The starting design is a helical minibinder of 84 residues, set against a DUF309 domain-containing protein from Paenibacillus.

Target sequence: MGTDHAYDERFVHFVVLFNVDEDYFECHEVMEELWLEEGRNVLYQGLLQAAVGLHHFRNDNFSGAVKLFTQAENKLVHYPDELMGLDLKQLRADIGQSLAPLRAWQERGAASSGEAPPAFAPFRLVVLDVRLRELAKALAEIPFEIRLHGED

Starting design: LRRYAIAAIRRYAAAGASREFLRQLIQLFPYLMERVARRRLRRRLGRRVSREEVRRYAEASDQGFSLADLRAIAREIEEYYARR

The two are predicted to dock like this:
């Protein structure tokens, strides 16, 4: 990573939305903008899809969760274990831990048989870089409602 | 948001945060104000909006976040560290 380059504000915001707010829809909105401006960077798309997978899972769209987690896993497997200040090895492991029981449940036809789906268990991005961690912390110190709506 | 942004920048500067950290921190708040403005304008118009539309809306809202204030503080901090 270029140590002389600032983290894009949208990337820092994505980390806060993902880890603190658990606002996976806004994660999608913010990261999609960054992804488009950065030449449709496949890493950003993989991160975006992990968030969308969690969004679907939380909202009981299990087929959507399986689809998006699978797509995220397929993209993230190609990247180093540590990248952009994040522990991608842990992220891939966390995606797999959510995806495997969902996929098995779906393949058994368990939804049509009435079997309960796996429980929603959110995971977080593990931030390794101190500067990214402290920027995200500083942003998160502003109350969520103020970060979302301002002070008007 | 403006009050929180100014307080945060001054707090981290007083704590001796690095020049690079402060530079990045200063950029987060204009960005966040733009997100707030975008959300409000999108709700008002019922459609997606361009960056330019959001900027014009944010500037027309006298009660909103002032980028000029943050840029002035950023310049003062940069000049302070340039003398060191």
């Amino acid at each position: 990573m270029g140590t002389d380059h600032a983290y894009d504000e949208r990337f820092v915001h994505f980390v806060v939305l993902f880890n603190v707010d658990e606002d996976y829809f806004e994660c999608h909105e913010v990261m999609e903008e960054l992804w488009l401006e950065e030449g449709r960077n496949v890493l950003y798309q993989g991160l975006l899809q992990a968030a969308v997978g969690l969004h679907h899972f939380r909202n009981d769209n299990f087929s959507g969760a399986v689809k998006l987690f699978t797509q995220a896993e397929n993209k993230l497997v190609h990247y180093p274990d540590e990248l952009m200040g994040l522990d991608l090895k842990q992220l891939r492991a966390d995606i797999g831990q959510s995806l495997a029981p969902l996929r098995a449940w779906q393949e058994r036809g368990a939804a049509s048989s009435g079997e309960a789906p796996p429980a929603f268990a959110p995971f977080r991005l593990v931030v390794l870089d101190v500067r990214l961690r402290e920027l995200a912390k500083a942003l998160a110190e502003i109350p969520f409602e103020i970060r979302l709506h301002g002070e008007d | 948001l403006r009050r929180y942004a100014i307080a945060a920048i001054r707090r981290y500067a007083a704590a001796g945060a690095s020049r690079e950290f402060l530079r990045q921190l200063i950029q987060l708040f204009p960005y966040l104000m733009e997100r707030v403005a975008r959300r409000r304008l999108r709700r008002r118009l019922g459609r997606r909006v361009s960056r330019e539309e959001v900027r014009r809306y944010a500037e027309a809202s006298d009660q909103g976040f002032s980028l000029a204030d943050l840029r002035a503080i950023a310049r003062e901090i940069e000049e302070y560290y340039a003398r060191r």

The binder's second helix makes most of the contacts. Its Phe21, Leu28 and Leu32 lie against target residues including Val12, Leu135 and Leu139, while its Arg35 and Arg39 pair with target glutamates. Near the binder's N-terminus, Leu1 and Tyr4 rest on the target's Ile142 and Ile146. All structures and binding outcomes here are computed predictions, not measurements. Every change is made in the binder, and each mutant is compared with the best design so far.

What happens when Arg11 goes to Phe and Leu28 to Asn? The modelled interaction gets much weaker, and the mutant has no reliable placement. Arg11 had formed a salt bridge with the target's Glu141, and Leu28 had rested on its Glu9 and Val12. Losing the charge or the hydrophobic cover could each be responsible.

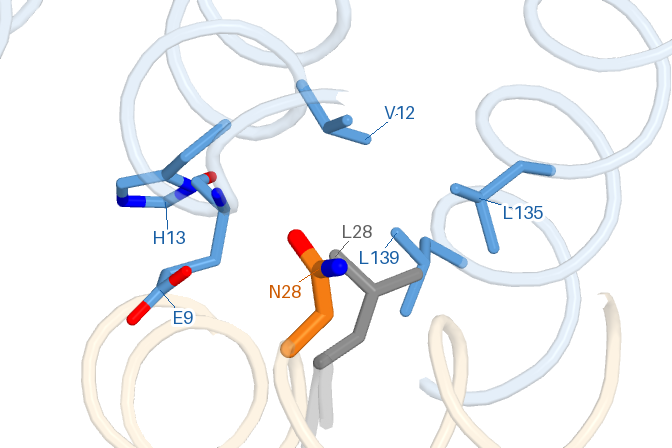
Leu28 to Asn near target Glu9, Val12 and Leu135, with the old side chain gray, the new one orange and the target's residues blue. In every panel, a dashed line is a polar contact in that particular model; the description keeps to bonds found in a majority of the models.

How do Tyr4 to Asn, Glu20 to Asn and Phe29 to Leu fare? By the model, this mutant is far less likely to bind. The binder shifts, and none of the new side chains keeps a lasting contact. Gone are both aromatic rings against the target's Ile142 and the salt bridge to its Arg131.

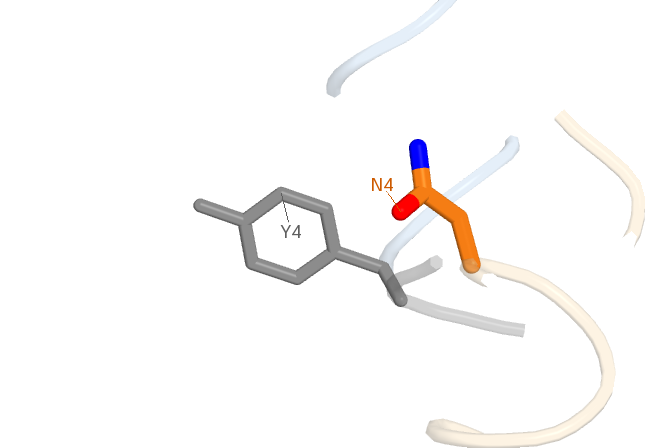
Tyr4 to Asn, with the old binder laid onto the new pose and no target residue close enough to draw.

What about Gln24 to Lys with Leu25 to Asn? The modelled interaction weakens sharply, leaving the binder's position uncertain. Gln24 had hydrogen-bonded to the backbone of target Tyr7, and Leu25 had grazed target Leu135 and Ala138. A charge and an amide may sit poorly beside this nonpolar patch.

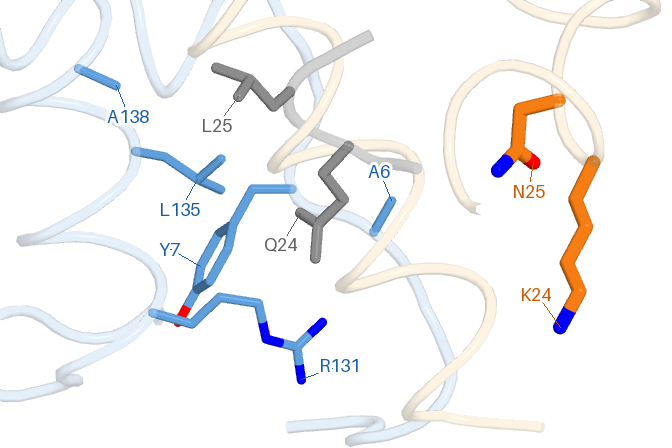
Gln24 to Lys and Leu25 to Asn, laid onto the earlier pose near target Ala6, Tyr7, Leu135 and Ala138.

Suppose Leu28 goes to Val, Arg35 to Asp, Arg38 to Glu and Arg40 to Met? Binding becomes much less likely by the model, which finds no dependable arrangement. Arg35 had paired with the target's Glu26 and Glu33, and Arg38 lay near Glu33 too. Acids there plausibly bring repulsion, though the shorter residue 28 and the loss of Arg40's hydrogen bond may also count.

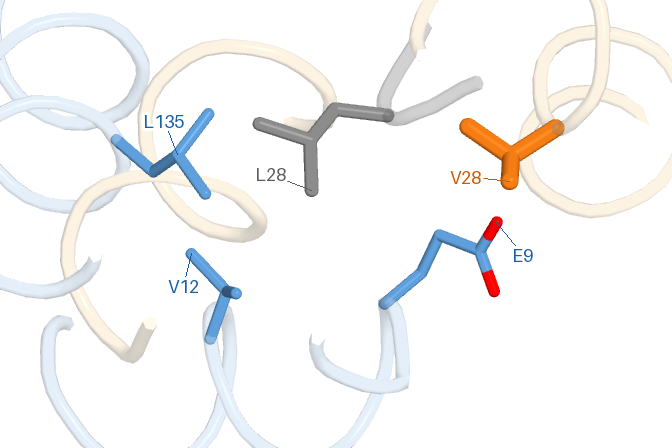
Leu28 to Val, laid onto the earlier pose near target Glu9, Val12 and Leu135.

What comes of Phe21 to Asn, Phe29 to Val and Arg42 to Met? The modelled interaction is much weaker. Asn21 hydrogen-bonds to target Glu134 and still meets Leu135, but Val29 only brushes target Ile142, and Met42 has no regular partner. The binder's Leu1 and Tyr4 also leave target Ile146. A new hydrogen bond seems poor compensation for the lost hydrophobic contact.

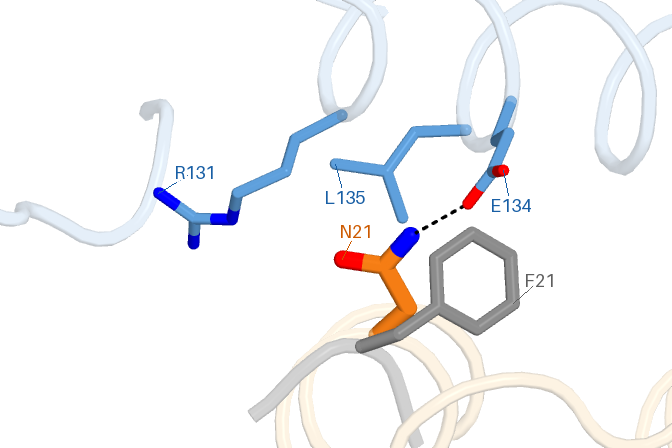
Phe21 to Asn beside target Arg131, Glu134 and Leu135.

How does the design take Leu1 to Tyr and Tyr12 to Phe? It is far less likely to bind, by the model. Tyr1 still lies on target Ile142 and Ile146, and Phe12 on Ala138. The binder's Val36 loses target His149, but the contacts do not explain so large a drop.

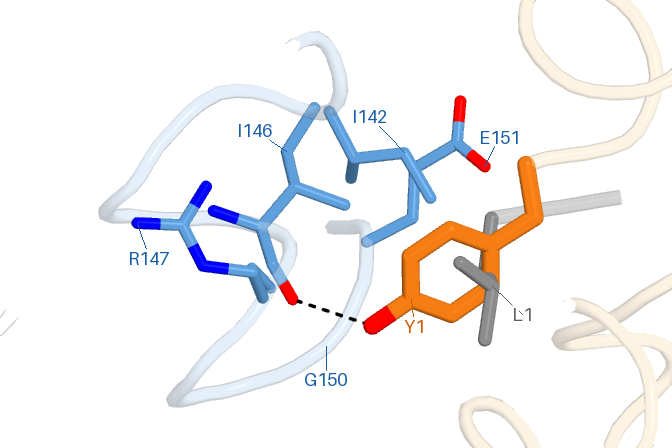
Leu1 to Tyr beside target Ile142 and Ile146.

What follows from Tyr4 to Gln, Phe29 to Gly and Arg40 to Lys? The modelled interaction gets far weaker. Gln4 only skims target Pro143, Gly29 has no side chain to offer Ile142, and Lys40 does not keep the hydrogen bond to the backbone of target His149. Glycine may also loosen the helix.

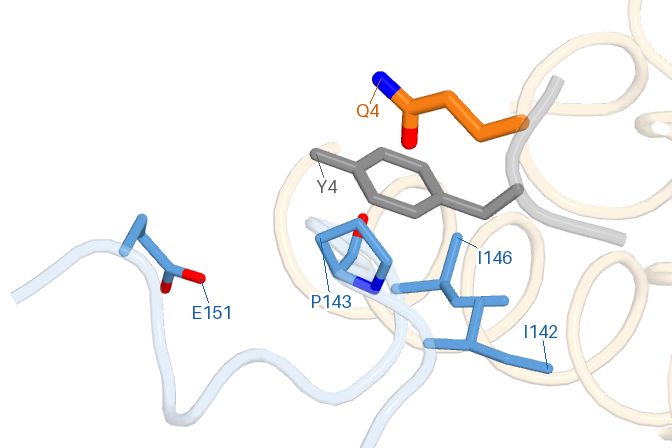
Tyr4 to Gln near target Ile142, Pro143 and Ile146.

What if Tyr4 goes to Lys, Val36 to Ala and Arg40 to Tyr? The model rates binding much less likely. The binder moves, with Lys4 and Ala36 making only glancing contacts. Tyr40 reaches target Leu148 but gives up the backbone hydrogen bond. Together these changes probably loosen the hold on the target's C-terminal stretch.

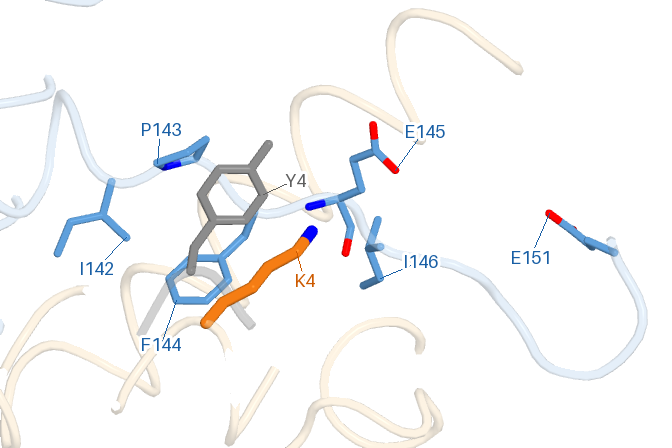
Tyr4 to Lys near target Ile142, Pro143, Phe144 and Ile146.

Where do Phe21 to Glu, Leu28 to Ile, Leu32 to Gly and Gly64 to His lead? They give a much weaker modelled interaction. In a shifted pose, Ile28 touches more of the target, but Glu21 loses contact and Gly32 leaves target Leu139 largely uncovered. His64 is off the interface. Removing two large hydrophobic side chains probably outweighs any gain.

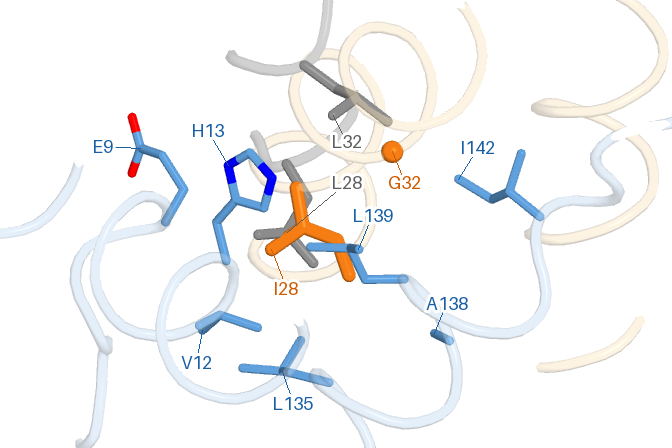
Leu28 to Ile and Leu32 to Gly near target Val12, Leu135, Leu139 and Ile142.

What do Phe21 to Arg and Arg42 to Glu do? By the model, the mutant is much less likely to bind. Arg21 forms salt bridges with target Glu134 and Glu141, but comes close to the positive Lys137 and leaves Leu135. Glu42 finds no partner. The binder shifts and its Arg11 loses target Glu141, so the new pairings may simply displace older contacts.

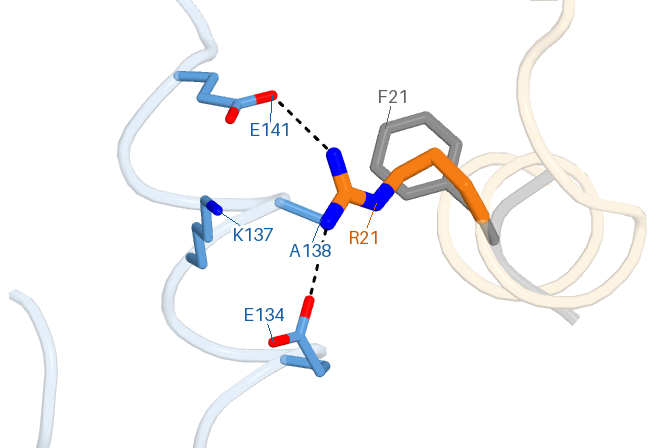
Phe21 to Arg near target Glu134, Lys137 and Glu141, with the old binder laid onto the new pose.

What results from Tyr4 to Arg, Gln27 to Glu and Arg35 to Tyr? The modelled interaction gets stronger, and this becomes the best design so far. Tyr35 trades salt bridges for a hydrogen bond to target Glu26 and contact with His13, Val30 and Leu148. Arg4 keeps target Ile146 and can pair with Glu151, while Glu27 sits near the like-charged target Glu9. The ring's broad fit is a plausible cause, but no mutant tests it alone.

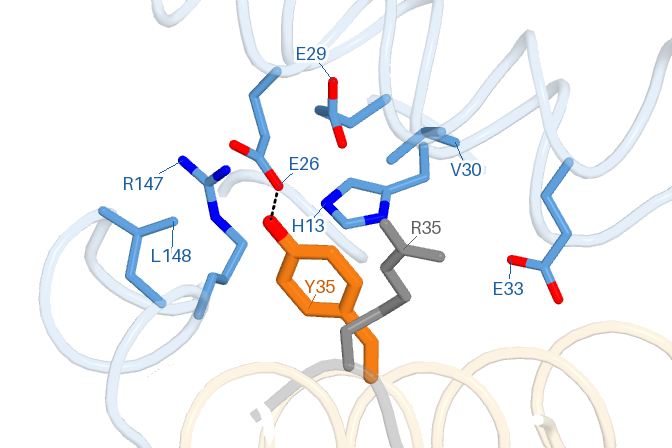
Arg35 to Tyr among target His13, Glu26, Val30 and Leu148.

What is the effect of Ala8 to Ile, Pro30 to His, Asp69 to Ser and Tyr81 to Phe? The mutant is more likely to bind, by the model, and all four changes are kept. Ile8 reaches target Glu141 and Ile142, which alanine did not. The other three stay off the target, though replacing a proline could steady the second helix, so the credit cannot be assigned.

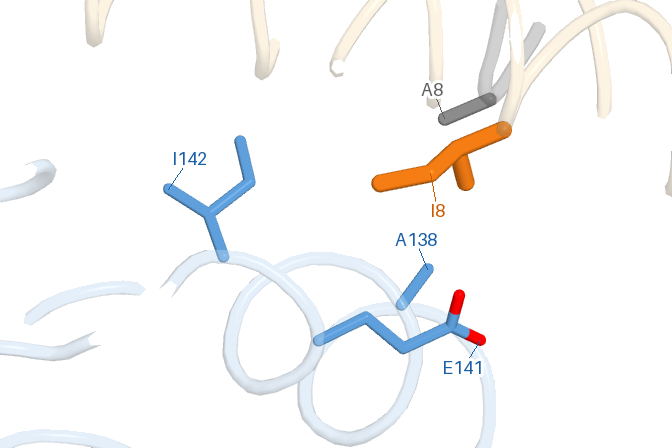
Ala8 to Ile beside target Ala138, Glu141 and Ile142.

How about Val36 to Ile with Gln63 to Leu? The modelled interaction strengthens, and both changes carry forward. Val36 had been touching target His149, and the larger isoleucine also meets Arg147 and Gly150, perhaps filling the space better. Leu63 drops a faint contact with target Glu151, and the binder's Arg4 loses its salt bridge there.

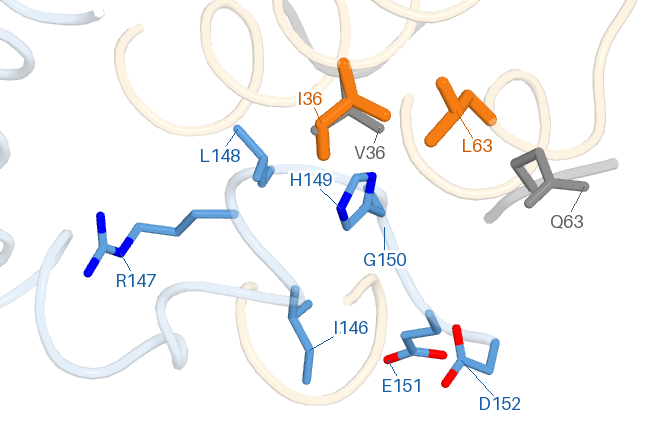
Val36 to Ile and Gln63 to Leu near target Arg147, His149, Gly150 and Glu151.

What happens with Ile8 to Leu, Glu20 to Pro and Leu32 to Met? Binding is far less likely by the model. Leu8 swaps target Ile142 for Ala138, and Met32 swaps target Arg147 for His13. Pro20 makes a backbone hydrogen bond to target Arg131, but may strain its helix. The binder's Arg39 also loses its hydrogen bond to the backbone of target Leu148.

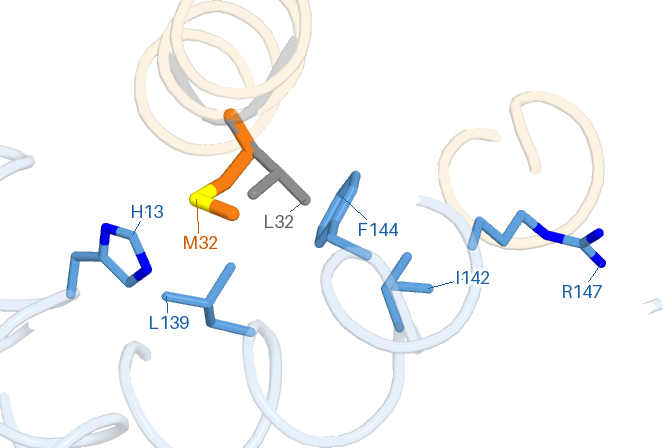
Leu32 to Met near target His13, Leu139 and Arg147.

What if Arg4 returns to Tyr, Leu28 and Ile36 each go to Tyr, and Arg38 goes to Asn? The modelled interaction becomes much weaker. Tyr4 regains target Ile142, Tyr28 hydrogen-bonds to the backbone of target Tyr7, and Tyr36 bonds to target His13 and Arg147. However, position 36 leaves target His149 and Gly150, and Asn38 loses a salt bridge to Glu33. The rings at 28 and 36 may be too bulky.

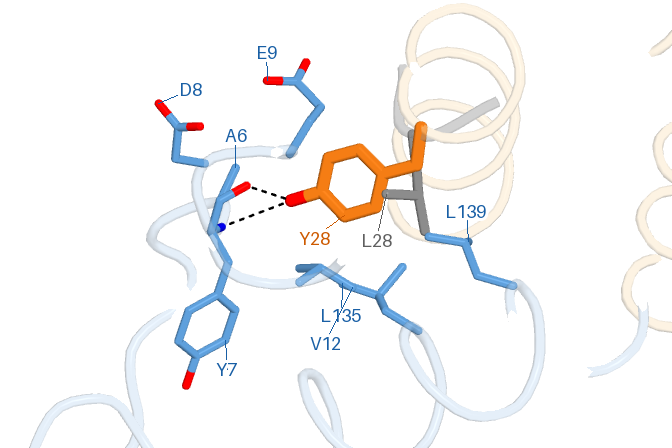
Leu28 to Tyr near target Tyr7, Val12, Leu135 and Leu139.

How do Leu28 to Met, Tyr31 to Phe, Ile36 to Gln and Arg48 to Tyr turn out? This mutant is much less likely to bind, by the model. Met28 loses target Glu9 and Leu139, Phe31 lacks the hydroxyl that bonded to target His13, and Tyr48 gives up the salt bridge to target Glu29. Gln36 exchanges its packing for a hydrogen bond to the backbone of target Ile146. Any of these losses could contribute.

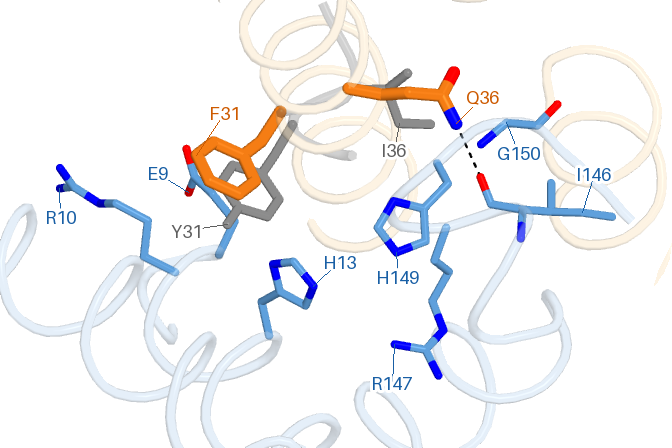
Ile36 to Gln and Tyr31 to Phe near target Glu9, His13, Ile146 and His149.

The best design overall carries Tyr4 to Arg, Ala8 to Ile, Gln27 to Glu, Pro30 to His, Arg35 to Tyr, Val36 to Ile, Gln63 to Leu, Asp69 to Ser and Tyr81 to Phe. Its modelled interaction is much stronger than the starting design's, and its interface is predicted with confidence.

Final design: LRRRAIAIIRRYAAAGASREFLRQLIELFHYLMEYIARRRLRRRLGRRVSREEVRRYAEASDLGFSLASLRAIAREIEEYFARR

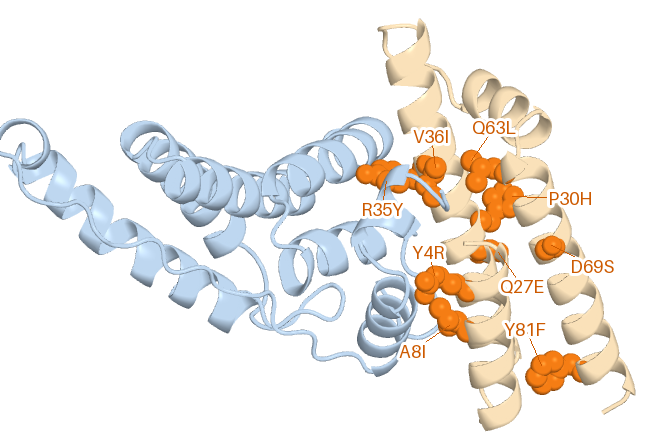
The whole final complex, with the target pale blue, the binder pale orange and side chains that differ from the start as orange spheres.

Since changes always came in groups, preferences at single positions are inferences. The predictions favor a hydrophobic center, with binder Phe21, Leu28, Phe29 and Leu32 covering target Val12, Leu135, Leu139 and Ile142. Binder Ile8 and Ile36 extend that cover with branched side chains. Tyrosines at binder positions 31 and 35 combine ring contact with hydrogen bonds to target His13 and Glu26. Around the edge, binder arginines at 11, 38, 39 and 48 pair with target glutamates, while Arg39 and Arg40 hold the backbone of target Leu148 and His149.

The predictions disfavor polar or tiny residues in the hydrophobic center, acids facing target Glu26 and Glu33, and extra hydrogen bonds or salt bridges gained at the cost of existing hydrophobic contact.